# Reading a nanobody interface against acyl carrier protein

The target is acyl carrier protein from Myxococcia. Every effect on binding described here comes from a structure prediction model, as do the structures themselves; none was measured in a laboratory.

Target sequence: MGSQGPDIDRTAFTEPISTERGTAMIARDELLNTFRRIASEVAEKEIPLPTETTPISDLGIDSLGMLEIVGSMEREFQIQIPDDQLVGISTVAQLVDLVQKRTDKVA

Starting nanobody, the first baseline, with each chain numbered sequentially: DVQLQASGGGSVQAGGSLRLSCVASQNIEDFFTLGWYRQVPGSQRERVALIFRGRAFYAGSVEGRFTISRDNAKNSIYLQMNNLKPEDSAVYYCRAYDRTSYWGQGTQVTVSS

Predicted structure:
């Protein structure tokens, strides 16, 4: 079990999907579900699970839609992703990895 | 309720220019994303231009021809459209977003060849 924040304590029966070495306080499942909800709003259609290896462009989301997704995730998780770190991001997994990395740094 | 009032559409010949305006009933500094979208009947709505973290971003089809801007004192966002093409004909909608999307009523742009 990795470190956890000082918020309401949890029992040991739940752990993040990420490994113990990931000190993320946000489970990857939560990140993926949030991405799916936001992406469905941006694409104006339901995005099915799983979508990690699918290029975001294949979800009907263009480069401007990508910025909207990034911004919504930044607000949801109270992070900021520098624009230059978005270069080369094309799949759901890559974006979720980046968001997870930024939440780990803030935590 | 936030209200957005779009205006400035019209008919113009190819190569012409138009400037769209959108006035918000609340302070536009409160919104995370401001943008212009367009829709041709029977098609999905398309993103045209966004202001995101104080910077402007454009669809490839309009880059170099369109300029999005804002005037915080007037609670307004603008779309300057130059070198218009028939393919630019659509209803243009402004949008303001901060957890909830607010949409303008649309303004028609018609570009004749």
């Amino acid at each position: 079990m990795g470190s956890q924040g000082p918020d309401i304590d949890r029992t040991a029966f739940t752990e993040p999907i990420s490994t113990e070495r990931g000190t993320a306080m946000i489970a990857r499942d939560e990140l993926l579900n949030t991405f799916r909800r936001i992406a469905s709003e941006v694409a104006e259609k339901e995005i099915p699970l799983p979508t990690e290896t699918t290029p975001i462009s294949d979800l009907g989301i263009d480069s401007l839609g990508m910025l909207e997704i990034v911004g919504s995730m930044e607000r949801e998780f109270q992070i900021q992703i520098p624009d230059d770190q978005l270069v080369g991001i094309s799949t759901v997994a890559q974006l979720v990895d980046l968001v997870q990395k930024r939440t780990d740094k803030v935590a | 309720d936030v209200q957005l009032q779009a205006s400035g559409g019209g008919s113009v010949q190819a190569g012409g220019s138009l400037r769209l305006s959108c006035v918000a009933s609340q302070n536009i500094e409160d919104f995370f994303t401001l943008g212009w979208y367009r829709q041709v009947p029977g098609s999905q709505r398309e993103r045209v231009a966004l202001i995101f973290r104080g910077r402007a971003f454009y669809a490839g089809s309009v880059e170099g021809r369109f300029t999005i801007s804002r005037d915080n004192a007037k609670n307004s966002i603008y779309l300057q459209m130059n070198n218009l093409k028939p393919e630019d004909s659509a209803v243009y909608y402004c949008r303001a977003y901060d957890r909830t999307s607010y949409w303008g009523q649309g303004t028609q742009v018609t570009v004749s060849s």

## L50D/F57Y

Q: Both replacements sit in the binder's CDR2 loop. L50D swaps a greasy side chain for an acid, and F57Y adds a hydroxyl to an aromatic ring. What happens to binding?

A: Computed binding goes down sharply, so the baseline stays. L50 had packed against the target's L64 and E68, and F57 against its L67. For the new pair the model offers no pose it trusts, so the new contacts can't be read. A likely reason is that D50 puts a negative charge where the target offers a greasy leucine and an acid, E68.

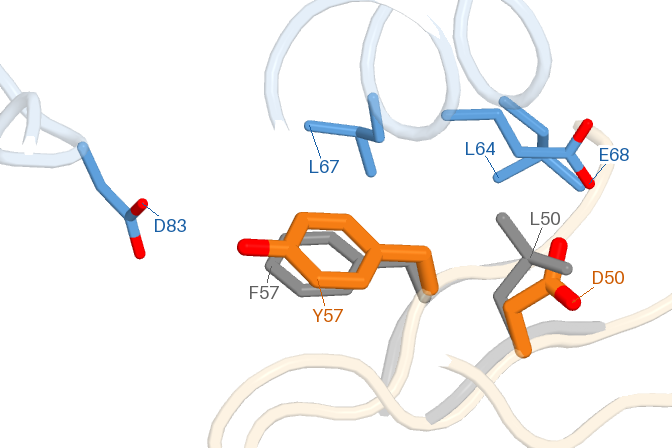
Close-up of L50D/F57Y laid onto the earlier design's pose, with the old side chains gray, the new ones orange and the target's L64, L67, E68 and D83 blue. Here and below, any dashes link polar atoms that lie close in one sampled model; some don't hold up in repeat predictions, and the text doesn't count them.

## Y97L/R99I

Q: Now CDR3. Y97L trades a polar aromatic for a plain greasy side chain, and R99I removes a positive charge. Does the binder gain or lose?

A: Computed binding goes up, and the pair becomes the new baseline. Y97 had hydrogen-bonded to the target's S72, which L97 only grazes. R99 had sat close to R75 of the target, positive beside positive, and I99 makes no steady contact. The neighboring D98 even loses its salt bridge with R75. Relief from the R99 repulsion may explain the gain, though the two replacements were not separated.

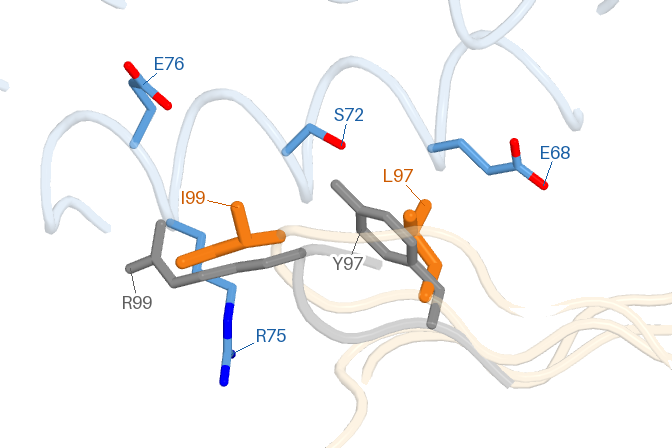
Close-up of Y97L/R99I, with the target's E68, S72, R75 and E76.

## F32W/L50M

Q: F32W enlarges an aromatic in CDR1, while L50M puts a longer, flexible greasy side chain in CDR2. Is more reach better?

A: Computed binding goes down, and the baseline is kept. W32 still packs on the target's G71 and R75 but no longer on S72. M50 keeps L64 and adds L67 and E68. Meanwhile the binder's R47 gains a salt bridge with D62 but loses its hydrogen bond to the backbone of V42 and its packing on G65 and E68. The disturbance around R47 may outweigh the added packing, but the contacts don't settle it.

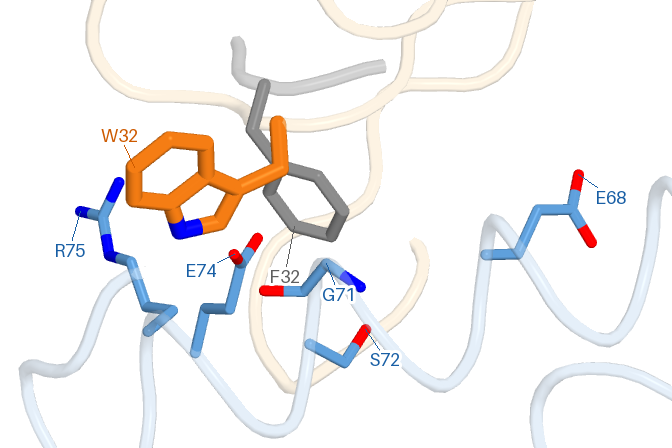
Close-up of F32W, with the target's E68, G71, S72, E74 and R75.

## R53L/F57V

Q: In CDR2, R53L removes a positive charge and F57V shrinks an aromatic to a small greasy side chain. How does the design respond?

A: Computed binding goes down sharply, so this step is not carried forward. R53 had made salt bridges with the target's E74 and D83 and a hydrogen bond to the backbone of I81; F57 had packed on L67. The model can't place the variant with confidence. The probable cost is charge: leucine cannot pair with two acids.

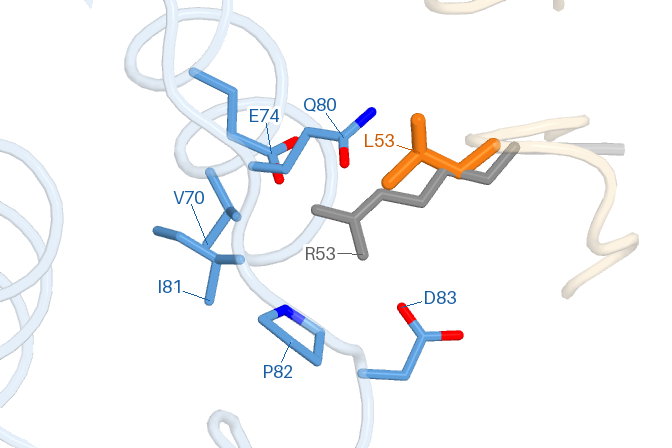
Close-up of R53L, with the target's V70, E74, Q80, I81, P82 and D83.

## R95K/L97V

Q: Two conservative CDR3 replacements follow: R95K keeps the positive charge, and L97V stays greasy but smaller. Does either subtlety register?

A: Computed binding stays about level, and the baseline remains. K95 keeps the salt bridge that R95 made with the target's E68. V97 touches E68 and S72 as lightly as L97 touched S72. R47 picks up a salt bridge with D62. The inference is simple: at 95 the positive charge seems to matter more than which side chain carries it.

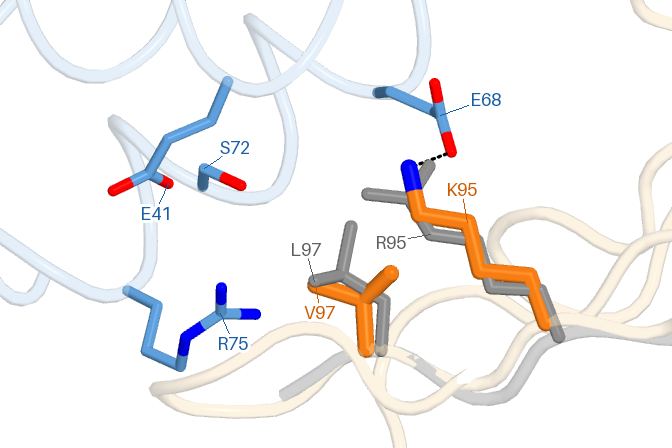
Close-up of R95K/L97V, with the target's E41, E68, S72 and R75.

## L50I/R53K

Q: CDR2 gets the same gentle treatment: L50I changes only the branching, and R53K only the shape of the charged side chain. What now?

A: Computed binding hardly moves, and the baseline is retained. I50 still packs on the target's L64 and adds L67. K53 reproduces everything R53 did: salt bridges with E74 and D83, plus the hydrogen bond to the backbone of I81. Preserved character, greasy at 50 and positive at 53, probably accounts for the steadiness.

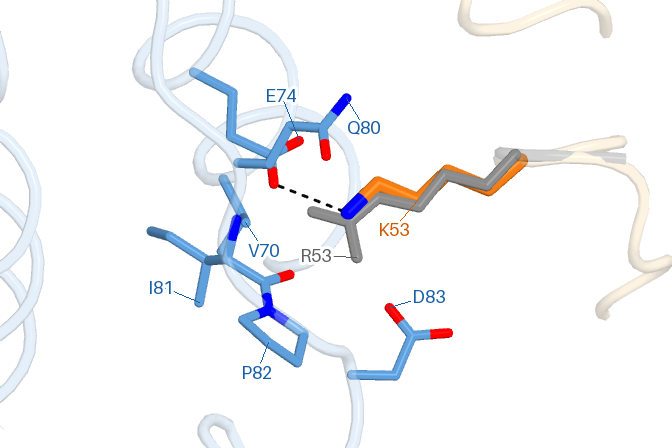
Close-up of R53K, with the target's V70, E74, Q80, I81, P82 and D83.

## F32G/S101A

Q: F32G strips a CDR1 aromatic down to no side chain at all, and S101A removes a hydroxyl in CDR3. Can the interface afford it?

A: Computed binding goes up, and this becomes the baseline. Packing by F32 on the target's G71, S72 and R75 shrinks to a light touch at G32. A101, though, now packs on E41 and bonds to it through its backbone, where S101 had no steady contact. Elsewhere T33 packs on E68, F52 on V70, and R47 gains a salt bridge with D62. These new contacts may repay the lost ring, but neither replacement can claim the credit alone.

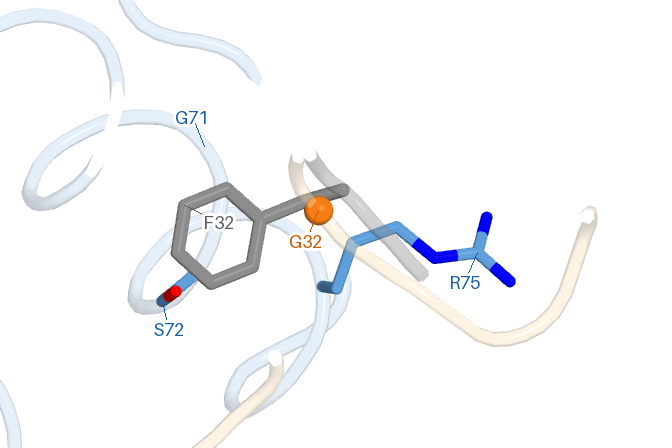
Close-up of F32G, the old binder laid onto the new pose, with the target's G71, S72 and R75.

## F31R/I99L

Q: F31R puts a positive charge in CDR1, and I99L reshapes a greasy CDR3 side chain. Better or worse?

A: Computed binding goes down; the baseline holds. F31 had only brushed the target's R75, and R31 makes no steady contact. I99 had packed on T34, R37, I38 and E76, of which L99 keeps only I38 and E76. R47 trades packing on E68 for packing on V42, and L97 gains a backbone hydrogen bond to R75. The reduced packing at 99 is a plausible cause.

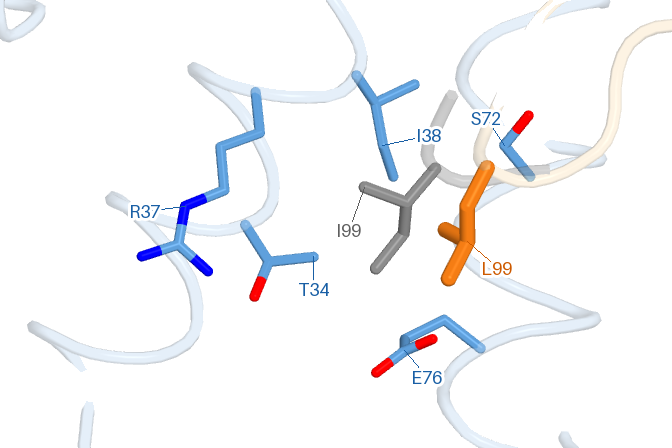
Close-up of I99L, with the target's T34, R37, I38, S72 and E76.

## E29F/L97I

Q: E29F turns a CDR1 acid into an aromatic, and L97I shifts a branch in CDR3. Does the interface notice?

A: Computed binding goes down, leaving the baseline in place. E29 loses the hydrogen bond its backbone made to the target's R75, while I97 still packs on E68. More tellingly, R95 drops its salt bridge with E68, T33 its packing on E68, and F52 its packing on G71. New packing by Y37 on E68, R47 on V42 and D98 on S72 doesn't compensate. The lost charge pairing is a likely contributor.

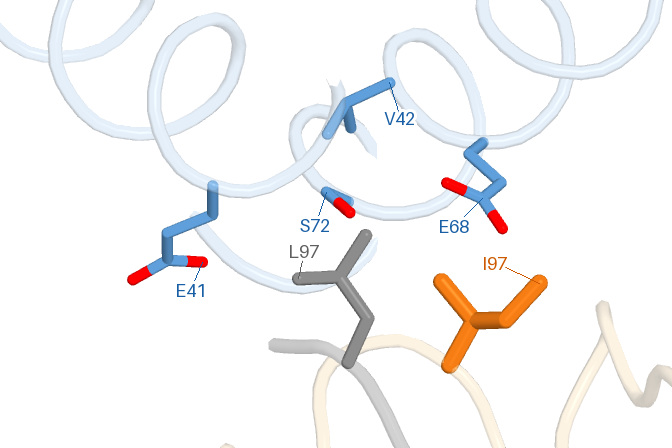
Close-up of L97I, with the target's E41, V42, E68 and S72.

## E29Y/F57Y

Q: E29Y brings another aromatic to CDR1, and F57Y returns, this time without L50D. What does the new pairing do?

A: Computed binding is about unchanged, and the baseline is not replaced. The backbone hydrogen bond from position 29 to the target's R75 disappears, yet Y57 packs on L67 just as F57 did. Tyrosine keeps the aromatic ring, which probably suffices there. It also suggests that L50D did most of the harm in its earlier step with F57Y.

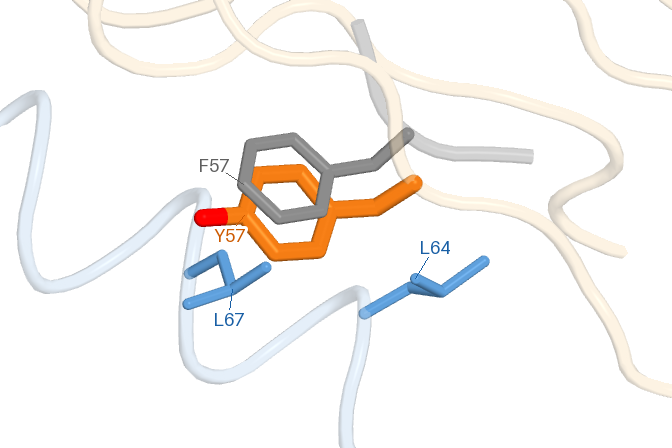
Close-up of F57Y, with the target's L64 and L67.

## F52L/L97T

Q: F52L swaps a CDR2 aromatic for a smaller greasy side chain; L97T makes a CDR3 position polar. How much is at stake?

A: A great deal: computed binding goes down sharply, and the baseline stands. F52 had packed on the target's L67, V70 and G71, and L52 keeps only L67. L97 had packed on E68, whereas T97 merely grazes R75. T33 trades packing on E68 for a hydrogen bond to R75, D98 loses its backbone bond to S72, and I99 its packing on I38. Less greasy surface at both positions is the likely reason.

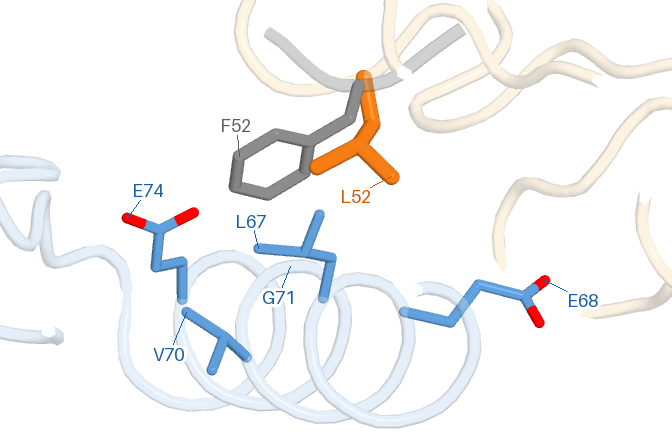
Close-up of F52L, with the target's L67, E68, V70, G71 and E74.

## E29L/R55A

Q: E29L makes a CDR1 position greasy, and R55A deletes a positive charge from CDR2. Is that charge needed?

A: Apparently not much: computed binding stays about where it was, and the baseline carries on. The backbone bond from 29 to the target's R75 goes, as does the salt bridge from R55 to D83, along with R47's packing on E68. Since R53 also pairs with D83, it may cover for the missing arginine.

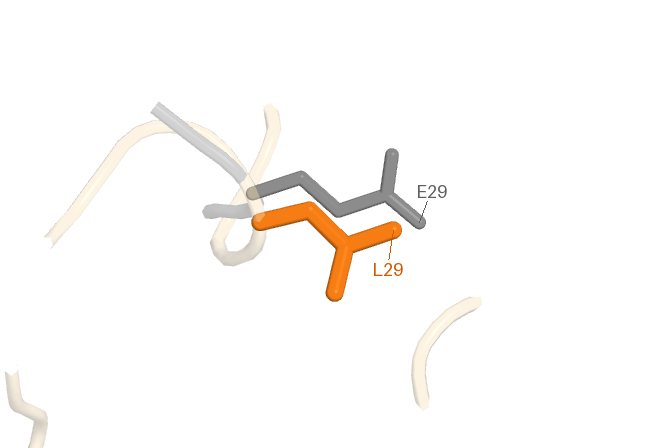
Close-up of E29L, with no target residue near enough to be drawn.

## F31W/R53S

Q: F31W widens a CDR1 aromatic, and R53S puts a small, uncharged polar side chain in CDR2. Can serine stand in for arginine?

A: Computed binding goes down, so the baseline is unchanged. W31 grazes the target's R75 just as F31 did. S53 keeps a hydrogen bond to E74 but loses both salt bridges and the bond to the backbone of I81. T33 gains a hydrogen bond to the backbone of E68 and L97 packs on E41, but R47 leaves E68 and D98 now lies near E76, negative by negative. The missing positive charge at 53 is the likeliest culprit.

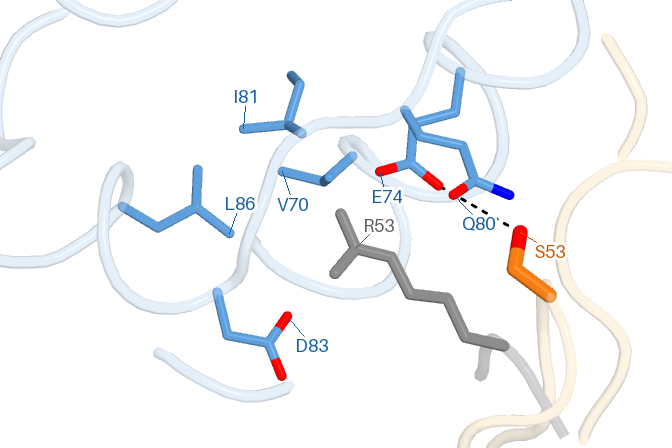
Close-up of R53S, with the target's V70, E74, Q80, I81, D83 and L86.

## T33L/D98E

Q: T33L makes a CDR1 side chain greasier, and D98E lengthens a CDR3 acid. Would a longer acid help?

A: Computed binding goes down sharply, and the baseline survives. L33 still packs on the target's E68, as T33 did. E98 gains a salt bridge with R75 but gives up the backbone bond D98 made to S72. Y37 adds packing on E68, while L50 loses its packing there, I99 leaves I38, and A101 loses its backbone bond to E41. One new salt bridge seems not to repay those losses.

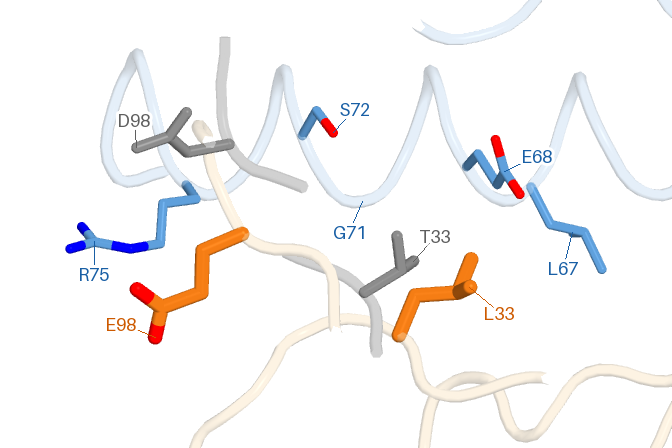
Close-up of T33L/D98E, with the target's L67, E68, G71, S72 and R75.

## R53G/L97Y

Q: R53G removes a CDR2 side chain altogether, and L97Y restores the tyrosine that CDR3 began with. Where does this land?

A: Computed binding goes down sharply; the baseline stays. R53's salt bridges to the target's E74 and D83 and its bond to the backbone of I81 were at stake, as was L97's packing on E68. No trustworthy pose comes back. Glycine has no side chain to carry a charge, which probably weighs heavily.

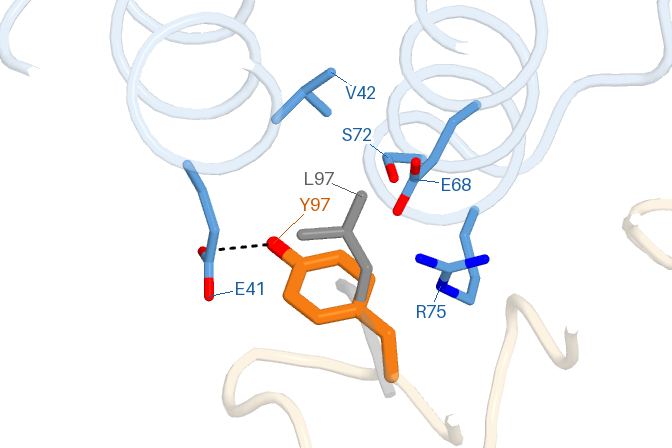
Close-up of L97Y, with the target's E41, V42, E68, S72 and R75.

## R95Y/D98S

Q: In CDR3, R95Y replaces a positive charge with an aromatic, and D98S replaces a negative charge with a small polar side chain. What is the result?

A: Computed binding goes down sharply, and the step is dropped. R95 had paired with the target's E68 and hydrogen-bonded to the backbone of E41, while D98 had bonded to S72 through its own backbone. The variant's pose is too uncertain to interpret. Tyrosine cannot supply the positive charge facing E68, a probable cause.

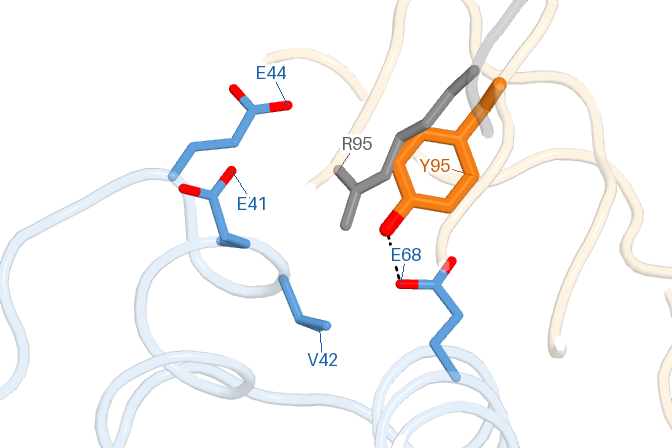
Close-up of R95Y, with the target's E41, V42, E44 and E68.

## F31D/G32S

Q: Two CDR1 neighbors change: F31D introduces an acid, and G32S a small polar side chain. Does an acid near the target's R75 pay off?

A: Computed binding goes down, and the baseline remains. D31 only grazes R75, with no salt bridge, and S32 loses even the light touch of G32. R47 gains packing on V42, but T33 no longer packs on E68, R95 loses its salt bridge there, and D98 its backbone bond to S72. The lost pairing at E68 may be the main cost.

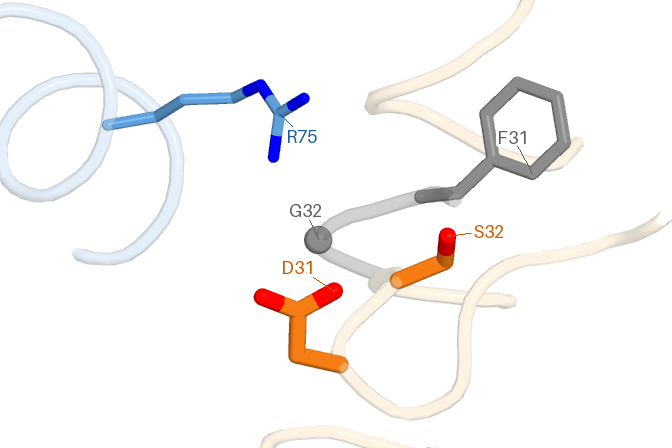
Close-up of F31D/G32S, the old binder laid onto the new pose, with the target's R75.

## E29Y/L97H

Q: E29Y comes back, now beside L97H, which puts a polar ring in CDR3. Do extra hydrogen bonds win?

A: Computed binding goes down, so the baseline persists. H97 packs on the target's E41 and E68 and hydrogen-bonds to E68 and S72, more than L97 managed. Yet R47 and L50 both lose their packing on E68, I99 leaves I38, and the backbone bond from 29 to R75 is gone. The polar gains apparently don't cover the lost packing.

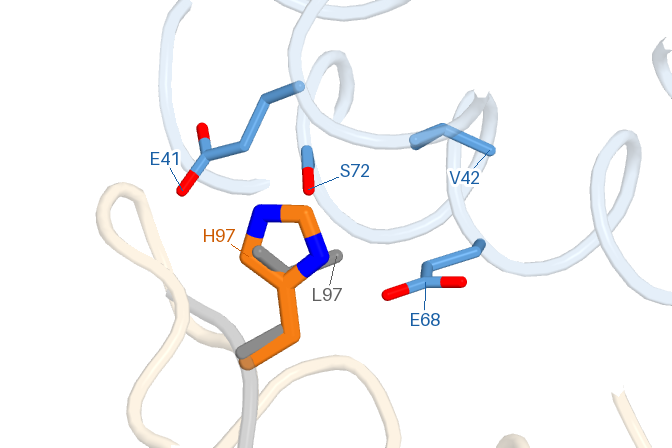
Close-up of L97H, the old binder laid onto the new pose, with the target's E41, V42, E68 and S72.

## A56T/D98S

Q: A56T adds a small polar side chain in CDR2, and D98S returns with R95 intact. What changes?

A: Computed binding goes up, and this pair becomes the baseline. Neither A56 nor T56 has a steady target contact, and S98 keeps the backbone hydrogen bond to the target's S72. R47 even loses its hydrogen bond to the backbone of V42 and its packing on E68, and L50 its packing on L64. The contacts do not explain the gain, nor do they say which replacement brings it.

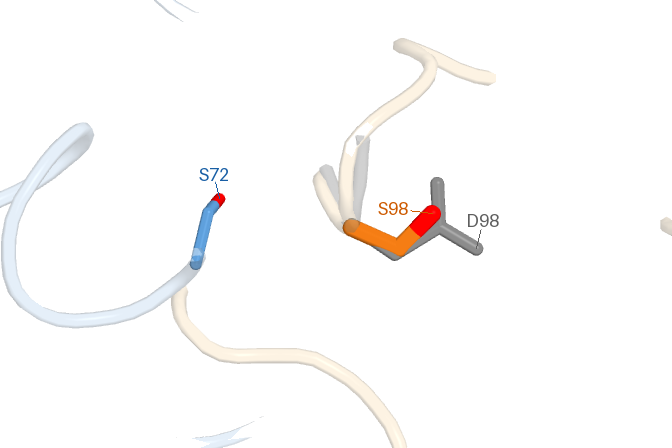
Close-up of D98S, with the target's S72.

## The design that stands at the end

The last baseline is the overall best, with computed binding far above the start. It carries Y97L, R99I, F32G, S101A, A56T and D98S.

Final nanobody: DVQLQASGGGSVQAGGSLRLSCVASQNIEDFGTLGWYRQVPGSQRERVALIFRGRTFYAGSVEGRFTISRDNAKNSIYLQMNNLKPEDSAVYYCRALSITAYWGQGTQVTVSS

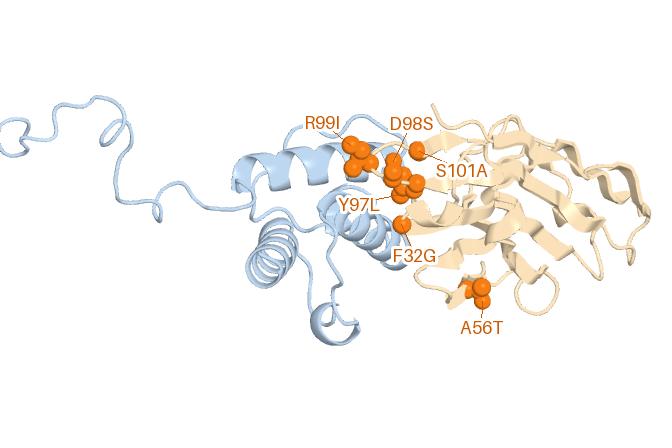
The whole final complex, target pale blue and binder pale orange, with the side chains that differ from the start as orange spheres.

## What this target wants from a binder

The predictions favor positive charge facing the target's acids. At 53, lysine serves as well as arginine against E74 and D83, while every uncharged replacement coincides with a loss. At 95, lysine again holds E68, and tyrosine accompanies a collapse. R55 looks more expendable. R45 and R47 also pair with acids, but were never varied.

Between those charges the predictions favor greasy side chains: leucine or isoleucine at 50, an aromatic at 57, probably phenylalanine at 52, and isoleucine at 99. At 97, leucine or valine does well, while threonine, histidine and tyrosine appear only in losing pairs.

Some positions ask for restraint. Glycine at 32 and alanine at 101 arrived together in a gain, as did threonine at 56 and serine at 98, so their separate merits remain open. What to avoid is clearer: an acid at 50, the loss of positive charge at 53 or 95, and an arginine at 99 beside the target's R75. A new polar contact is a poor bargain, on these predictions, if the surrounding packing gives way.